# Side chains at the interface of a minibinder and a carrier domain

The target is a carrier domain-containing protein from Actinomycetes.

Target sequence: MPDRASLTAFVTDSLAEFGAEPGLITPDATFEDLEIDSLDLVELGQAVKRRYGIQVRPKDMDGVKTVGEALDVICRTAGI

Starting minibinder, 67 residues: SNFEEGMNFFKTKEEESLNKGLTDEDLDLLIEAKKFSESLPEEERIEFRKELKFLIDEILAKQKANQ

This is the structural model for those sequences.
Amino acid sequence: MPDRASLTAFVTDSLAEFGAEPGLITPDATFEDLEIDSLDLVELGQAVKRRYGIQVRPKDMDGVKTVGEALDVICRTAGI
Amino acid sequence: SNFEEGMNFFKTKEEESLNKGLTDEDLDLLIEAKKFSESLPEEERIEFRKELKFLIDEILAKQKANQ
Repeated sequence: MPDRASLTAFVTDSLAEFGAEPGLITPDATFEDLEIDSLDLVELGQAVKRRYGIQVRPKDMDGVKTVGEALDVICRTAGI
Repeated sequence: SNFEEGMNFFKTKEEESLNKGLTDEDLDLLIEAKKFSESLPEEERIEFRKELKFLIDEILAKQKANQ
């Protein structure tokens, strides 16, 4: 299981790979402002699952608006 | 063609997902389809990605409405 710092780095790198501006990726940044859509978030969830075995489904991300909220969901799902 | 094969797959999957929900394998296939779409001409890529997004968004909206 990753710690929060490792997870944050992985999520940040993934979002940048999906096209988010790296300098704008902060915990309070919204996915709308980063131009990350629902298909990108599905890919993020599957990337996290592949890397760490943490199953993050589209319904788990429902209502998640910011990078920090996404990290909170992933950590809660993993029990970390 | 690869475009037509991709569109047929997602039309069939849309019906199944509305009835059964998305499996983990389905999510992986959606991601492969997203990556495939990056090889398409711009107009086809935009349309293909839009269909994938509609599928996901409709399933989430249906799940929210049932809560």

Nothing here was measured in an experiment: the structures and the effects on binding are all computational predictions.

## Helix 2 and the target's Gln46

Does L27A reduce the binder's affinity for the target? Yes, predicted affinity falls, and the starting design remains the incumbent, the best design so far. Leu27, on the binder's second helix, rests against the target's Val42, Gln46 and Pro58. With alanine there, the complex cannot be modelled with confidence. A methyl group is probably too small to fill the space between those residues.

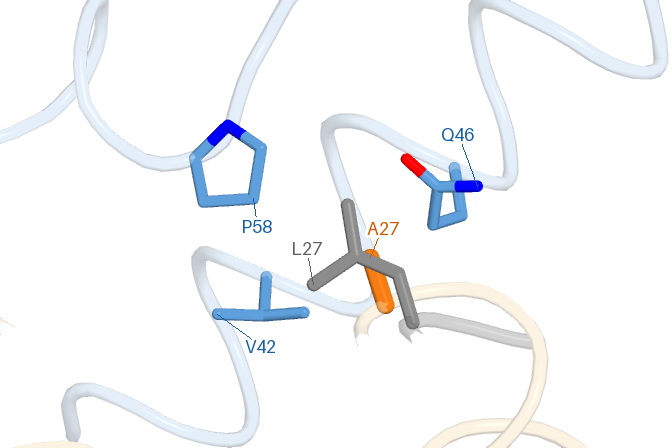
L27A beside the target's Val42, Gln46 and Pro58, with the old side chain in gray, the new one in orange and target residues in blue. Here and below, any dashes link polar atoms that lie close in one sampled model; the text follows the consensus of the predictions, so the two can differ.

Is binding worse or better with D28I? It is predicted to be worse. The binder's Asp28 hydrogen-bonds to the target's Gln46, which an isoleucine side chain cannot do. This candidate has no reliable bound structure, though, so it is unclear whether the missing bond or the added nonpolar bulk is responsible.

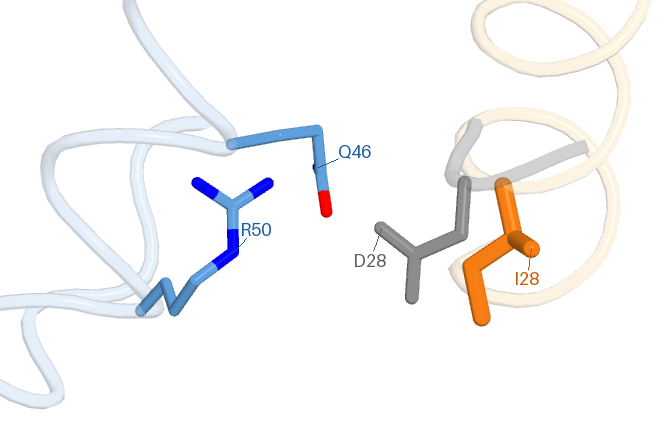
D28I with the target's Gln46 and Arg50.

## Along the target surface from Asp37 to Arg50

Would you agree that K53S makes a better binder than the incumbent? The prediction agrees, and this candidate takes over. Lys53, on the binder's third helix, lies against the target's Asp37 without forming a salt bridge. Serine makes a hydrogen bond to that aspartate, suggesting that a short, well-placed hydroxyl suits this spot better than a long, flexible chain with a positive charge.

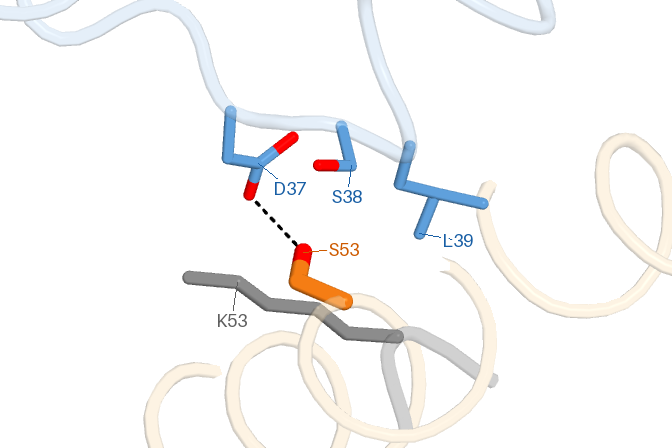
K53S with the target's Asp37, Ser38 and Leu39.

Can you add D28V without worrying about losing binding? Yes, binding is expected to hold steady, though the mutation is not kept. Valine gives up the hydrogen bond to the target's Gln46 and finds no lasting partner. Elsewhere, the binder's Leu22 meets the target's Pro58, while the binder's Asp24 loses its salt bridge to the target's Lys49. The bond to Gln46 therefore looks dispensable, at least in a binder carrying Ser53.

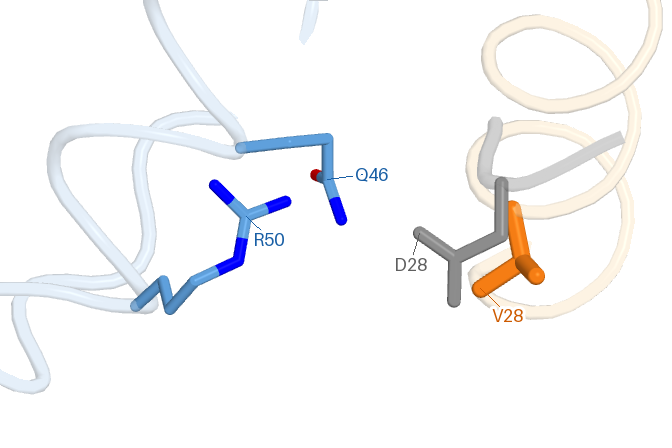
D28V with the target's Gln46 and Arg50.

Does I31D lower affinity for the target? Yes, computed affinity decreases. Ile31 on binder helix 2 packs against the target's Val42, Glu43 and Gln46, whereas aspartate only grazes Gln46 and Arg50. Nearby, the binder's Leu27 parts from Val42. A short, charged side chain is probably a poor substitute for this nonpolar packing, especially beside an acidic residue such as Glu43.

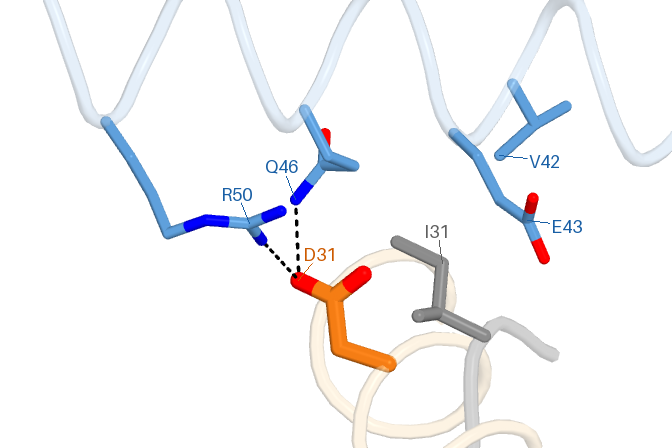
I31D with the target's Val42, Glu43, Gln46 and Arg50.

Is binding worse or better with the longer acid, I31E? The prediction is worse, so the binder keeps Ile31. Glutamate reaches the target's Arg50 and forms a salt bridge, but the isoleucine's packing is gone, and the binder's Leu27 loses the target's Val42 and Gln46. Taken together, the two acids suggest that nonpolar packing matters more here than charge pairing.

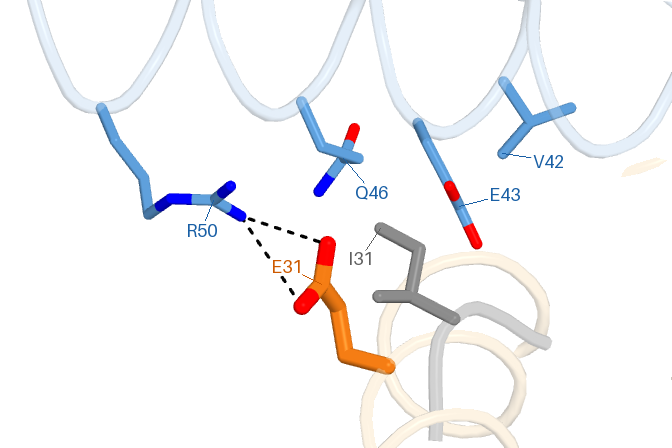
I31E with the target's Val42, Glu43, Gln46 and Arg50.

Is it fair to call the K35R candidate a better binder than the incumbent? No, the two are predicted to be about equal, and lysine stays. Lys35 on binder helix 2 only brushes the target's Glu43, while arginine forms a salt bridge with it. The bridge may add little because charged groups give up favorable interactions with water in order to pair.

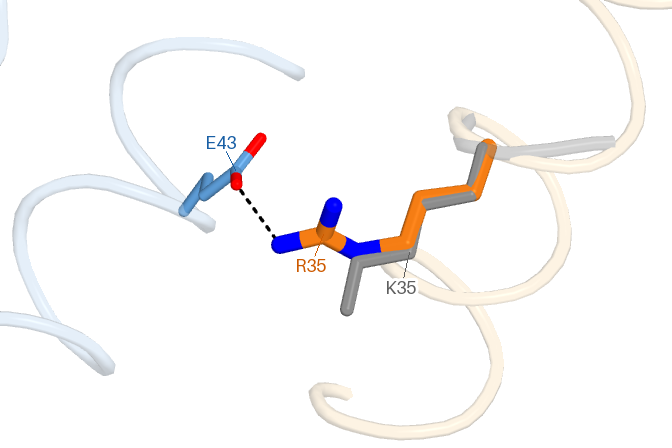
K35R with the target's Glu43.

## Helix 3, facing the target's Ser38 and Pro58

Can you order K62E without putting binding at risk? Yes, modelled binding stays level, and the incumbent stands. Position 62 on binder helix 3 makes no persistent contact with the target as either lysine or glutamate, which probably explains why it tolerates a full charge reversal.

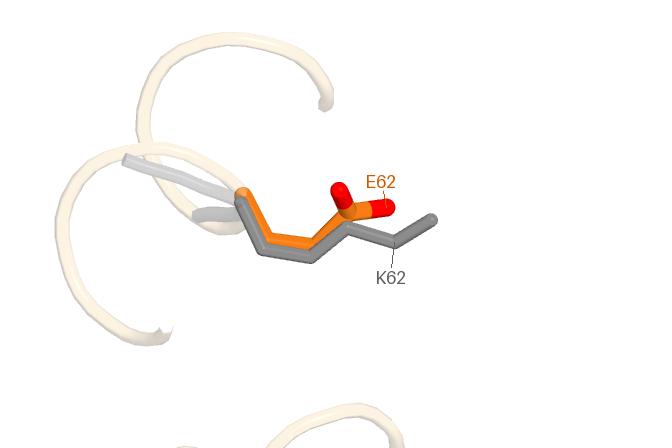
K62E, with no target residue close enough to be drawn.

Does S53F weaken the binder's hold on the target? Yes, the hold is predicted to weaken. Phenylalanine removes the hydroxyl that bonds to the target's Asp37, and no dependable bound arrangement emerges. Since serine also outranks lysine, this binder position seems to prefer something small and polar next to the target's carboxylate.

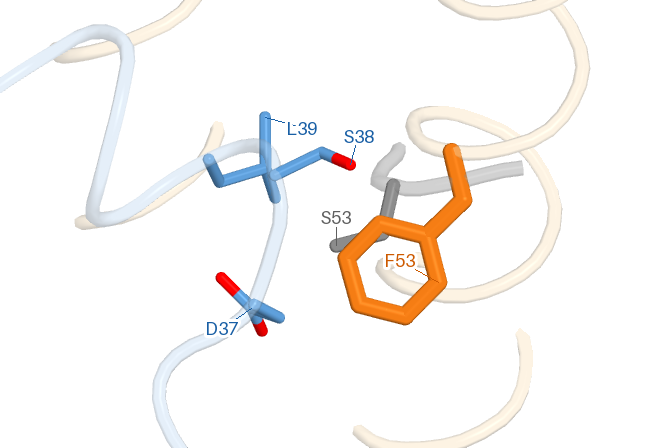
S53F with the target's Asp37, Ser38 and Leu39.

Is binding worse or better with I56V? Neither: it is predicted to be about the same, and isoleucine stays. The binder's Ile56 touches the target's Ser38, Leu39 and Val42, while valine, one carbon smaller, keeps only Ser38. The reduced packing has no evident cost in this setting, which the contacts alone do not explain.

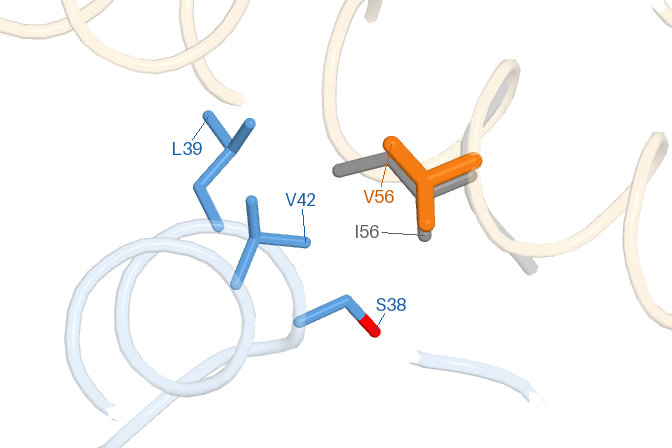
I56V with the target's Ser38, Leu39 and Val42.

Would you agree that L60V improves on the incumbent? Yes, predicted binding is far better, and the mutation is carried forward with K53S. The binder's Leu60 touches only the target's Pro58, but valine lies against Pro58, Lys59 and Asp62. The binder's Lys64 also gains packing against Asp62. The shorter side chain may let this end of helix 3 settle closer to the target.

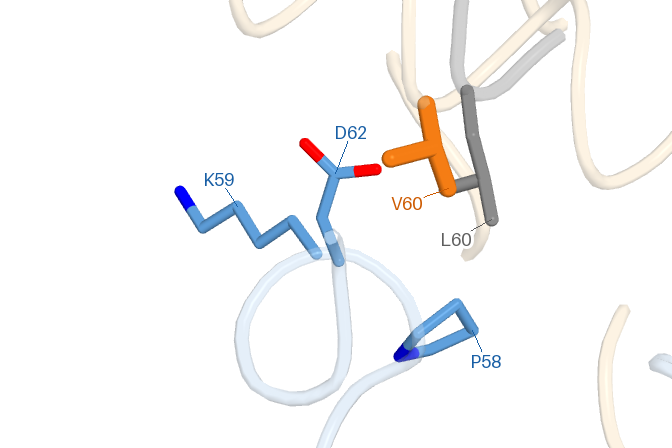
L60V with the target's Pro58, Lys59 and Asp62.

Can you make I56M without worrying about binding? No, binding is expected to drop sharply. Methionine retains the isoleucine's contacts with the target's Ser38 and Val42 but misses Leu39. The target's Ser38 also trades a hydrogen bond with the binder's Asp57 for one with the binder's Ser53. Valine also lost Leu39, in the earlier incumbent, without penalty, so the trouble may lie in accommodating methionine's longer, unbranched chain.

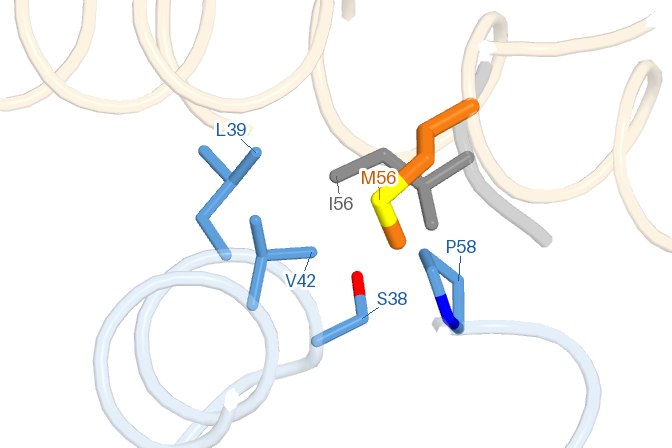
I56M with the target's Ser38, Leu39, Val42 and Pro58.

## Around the target's Leu39 and Asp40

Does K34M reduce affinity for the target? Yes, predicted affinity falls a long way. Lys34 on binder helix 2 does double duty, packing against the target's Leu39 and Asp40 while forming salt bridges with Asp40 and Glu43. Methionine preserves only the Leu39 contact, and the binder's Ile56 also comes away from the target's Ser38, Leu39 and Val42. The positive charge appears to help seat both helices on this acidic patch.

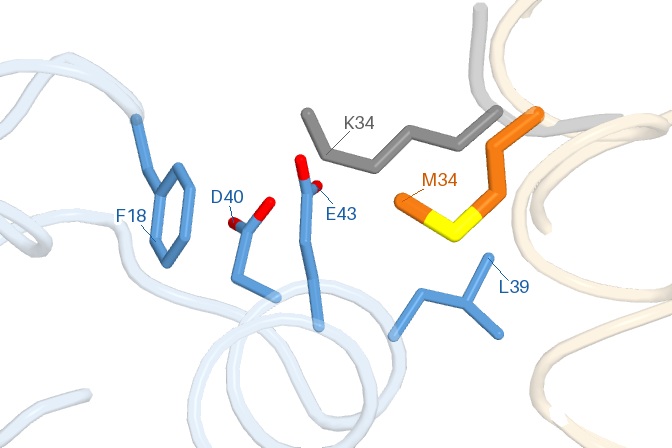
K34M with the target's Phe18, Leu39, Asp40 and Glu43.

Is binding worse or better with K34F/R49P? It is computed to be far worse, with no trustworthy placement on the target. The pair removes the charge of the binder's Lys34 along with that of its Arg49, which bridges to the target's Asp37 and Asp40. Proline, lacking a backbone NH, could also distort helix 3. Because the mutations come together, their shares of the damage cannot be separated.

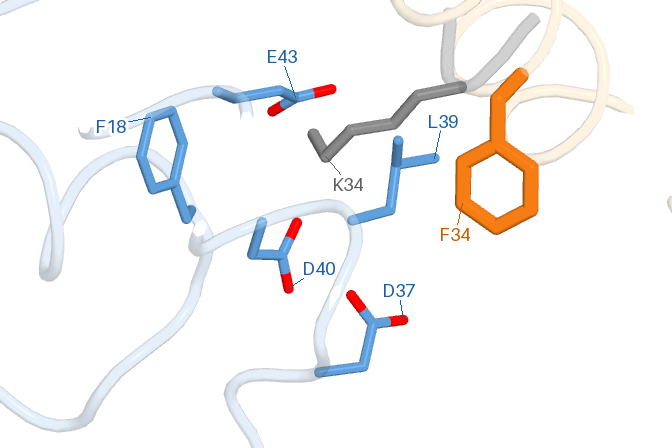
K34F with the target's Phe18, Asp37, Leu39, Asp40 and Glu43.

Would you back the claim that L52K beats the incumbent? The prediction goes against it: binding is worse. Leu52 on binder helix 3 sits against the target's Leu39, which lysine hardly reaches. Although the target has acidic residues nearby, the immediate partner here is a hydrocarbon side chain, and leucine is probably the better match for it.

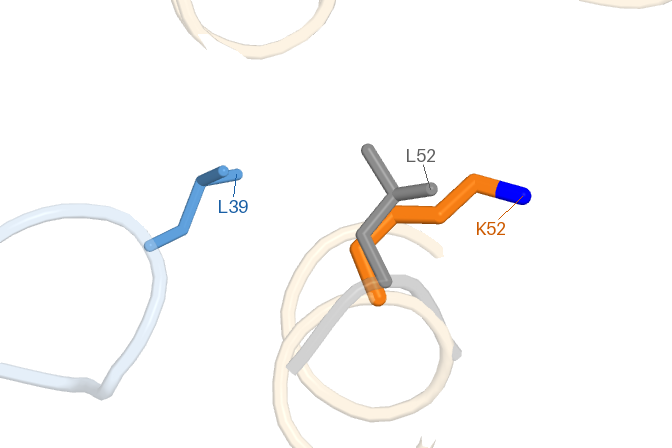
L52K with the target's Leu39.

Can you order I56V/V60I and count on keeping binding? No, a large drop is predicted, and the incumbent stays. The binder's Val56 only skims the target's Ser38, Leu39 and Val42, where isoleucine packed. The binder's Ile60 meets the same target residues as Val60: Pro58, Lys59 and Asp62. I56V was neutral alongside Leu60, so the cost could come from Ile60, from the combination, or from a greater need for Ile56 once position 60 has changed.

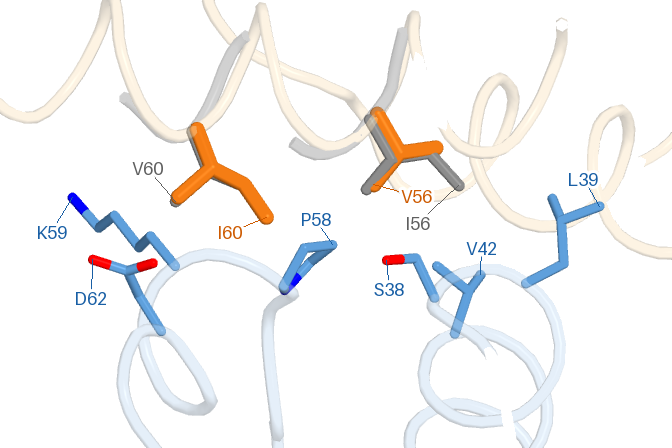
I56V/V60I with the target's Ser38, Leu39, Val42, Pro58, Lys59 and Asp62.

## Helix 1 and the positions near the target's Lys59 and Val42

Does E14L/Q63E reduce the binder's affinity? No, predicted affinity rises substantially, and this candidate becomes the incumbent. Position 14 on binder helix 1 has no stable target contact before or after. On helix 3, Gln63 has none either, and Glu63 only just reaches the target's Lys59.

Elsewhere, the binder's Leu22 and Leu30 gain packing against the target's Pro58 and Val42, respectively, while the binder's Asp28 lets go of Gln46 and its Ile56 leaves Val42. Leucine might stabilize the binder's fold, and glutamate might be drawn toward Lys59. The direct contacts do not account for so large a gain, however, and neither mutation is tested alone.

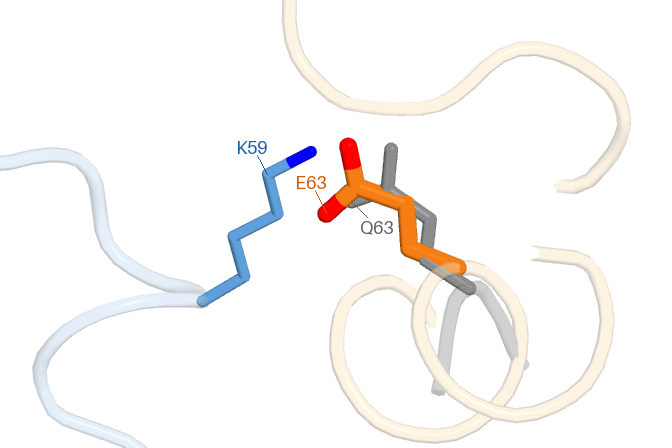
Q63E with the target's Lys59.

Is binding worse or better with L30I? It is predicted to be better, and the mutation is kept. Both isomers, on binder helix 2, pack against the target's Leu39 and Val42. The differences lie farther off: the binder's Glu63 now packs against the target's Lys59 and forms a salt bridge with it, while the binder's Arg49 stops touching Leu39. Branching closer to the backbone may subtly adjust how the whole binder sits.

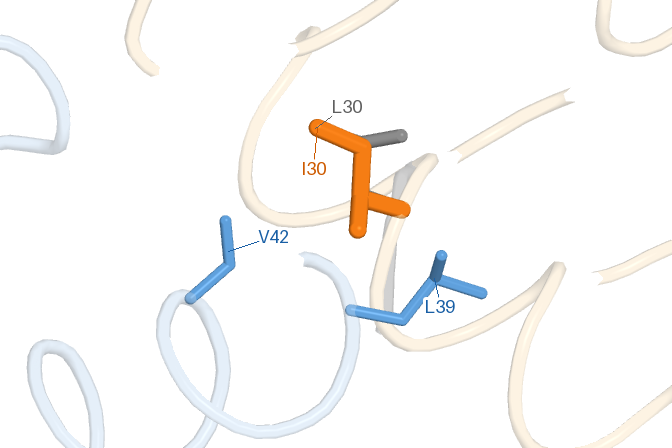
L30I with the target's Leu39 and Val42.

Would you agree that L18V/K62E binds better than the incumbent? The prediction puts them about level, so neither mutation is adopted. Binder positions 18, on helix 1, and 62, on helix 3, have no sustained contact with the target in either form. A backbone hydrogen bond between the binder's Leu22 and the target's Arg57 disappears at no apparent cost.

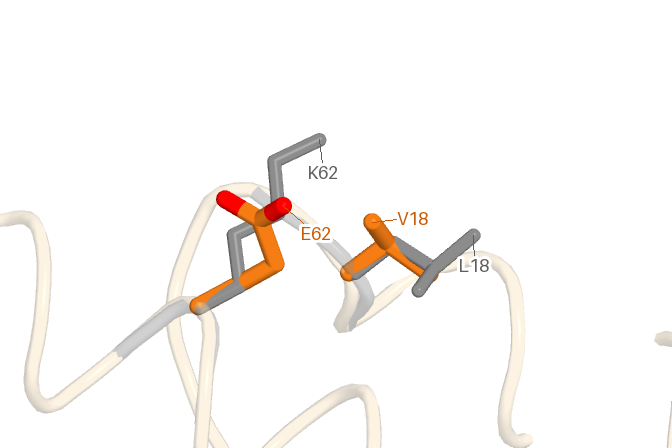
L18V/K62E, with no target residue near enough to be drawn.

## The interface as a whole

The best design of the series carries E14L/L30I/K53S/L60V/Q63E. It is predicted to bind far better than the start, and its interface is modelled with confidence.

Its sequence: SNFEEGMNFFKTKLEESLNKGLTDEDLDLIIEAKKFSESLPEEERIEFRKELSFLIDEIVAKEKANQ

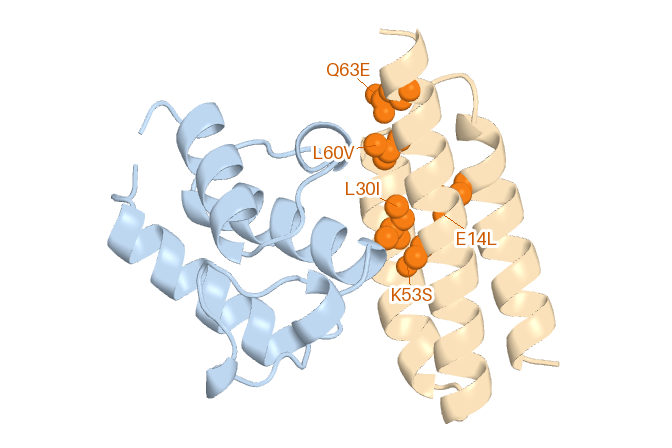
The whole final complex, with the target in pale blue, the binder in pale orange and side chains that differ from the start as orange spheres.

The predictions favor a nonpolar center built around the target's Leu39, Val42 and Pro58. From binder helix 2, Leu27 covers the target's Val42, Gln46 and Pro58, Ile30 covers Leu39 and Val42, and Ile31 leans on Glu43 and Gln46. From helix 3, Ile56 meets the target's Ser38 and Leu39, and the compact Val60 fits against Pro58, Lys59 and Asp62. These positions suit branched aliphatic side chains, and the exact shape can matter a great deal.

Around that center, the models favor complementary charges. The binder's Lys34 and Arg49 face the acidic patch of the target's Asp37, Asp40 and Glu43, while the binder's Asp24, Glu63 and Lys64 pair with the target's Arg57, Lys59 and Asp62, respectively. Small, polar serine is the preferred residue of those tried at binder position 53, although its bond to the target's Asp37 is not among the final design's contacts.

The binder changes to avoid, by these predictions, are shrinking Leu27 to alanine, putting an acid at 31 or a lysine at 52, removing the charge at 34, and introducing isoleucine at 28, phenylalanine at 53 or methionine at 56. Positions 56 and 60 are best judged together, with isoleucine and valine the favored pair.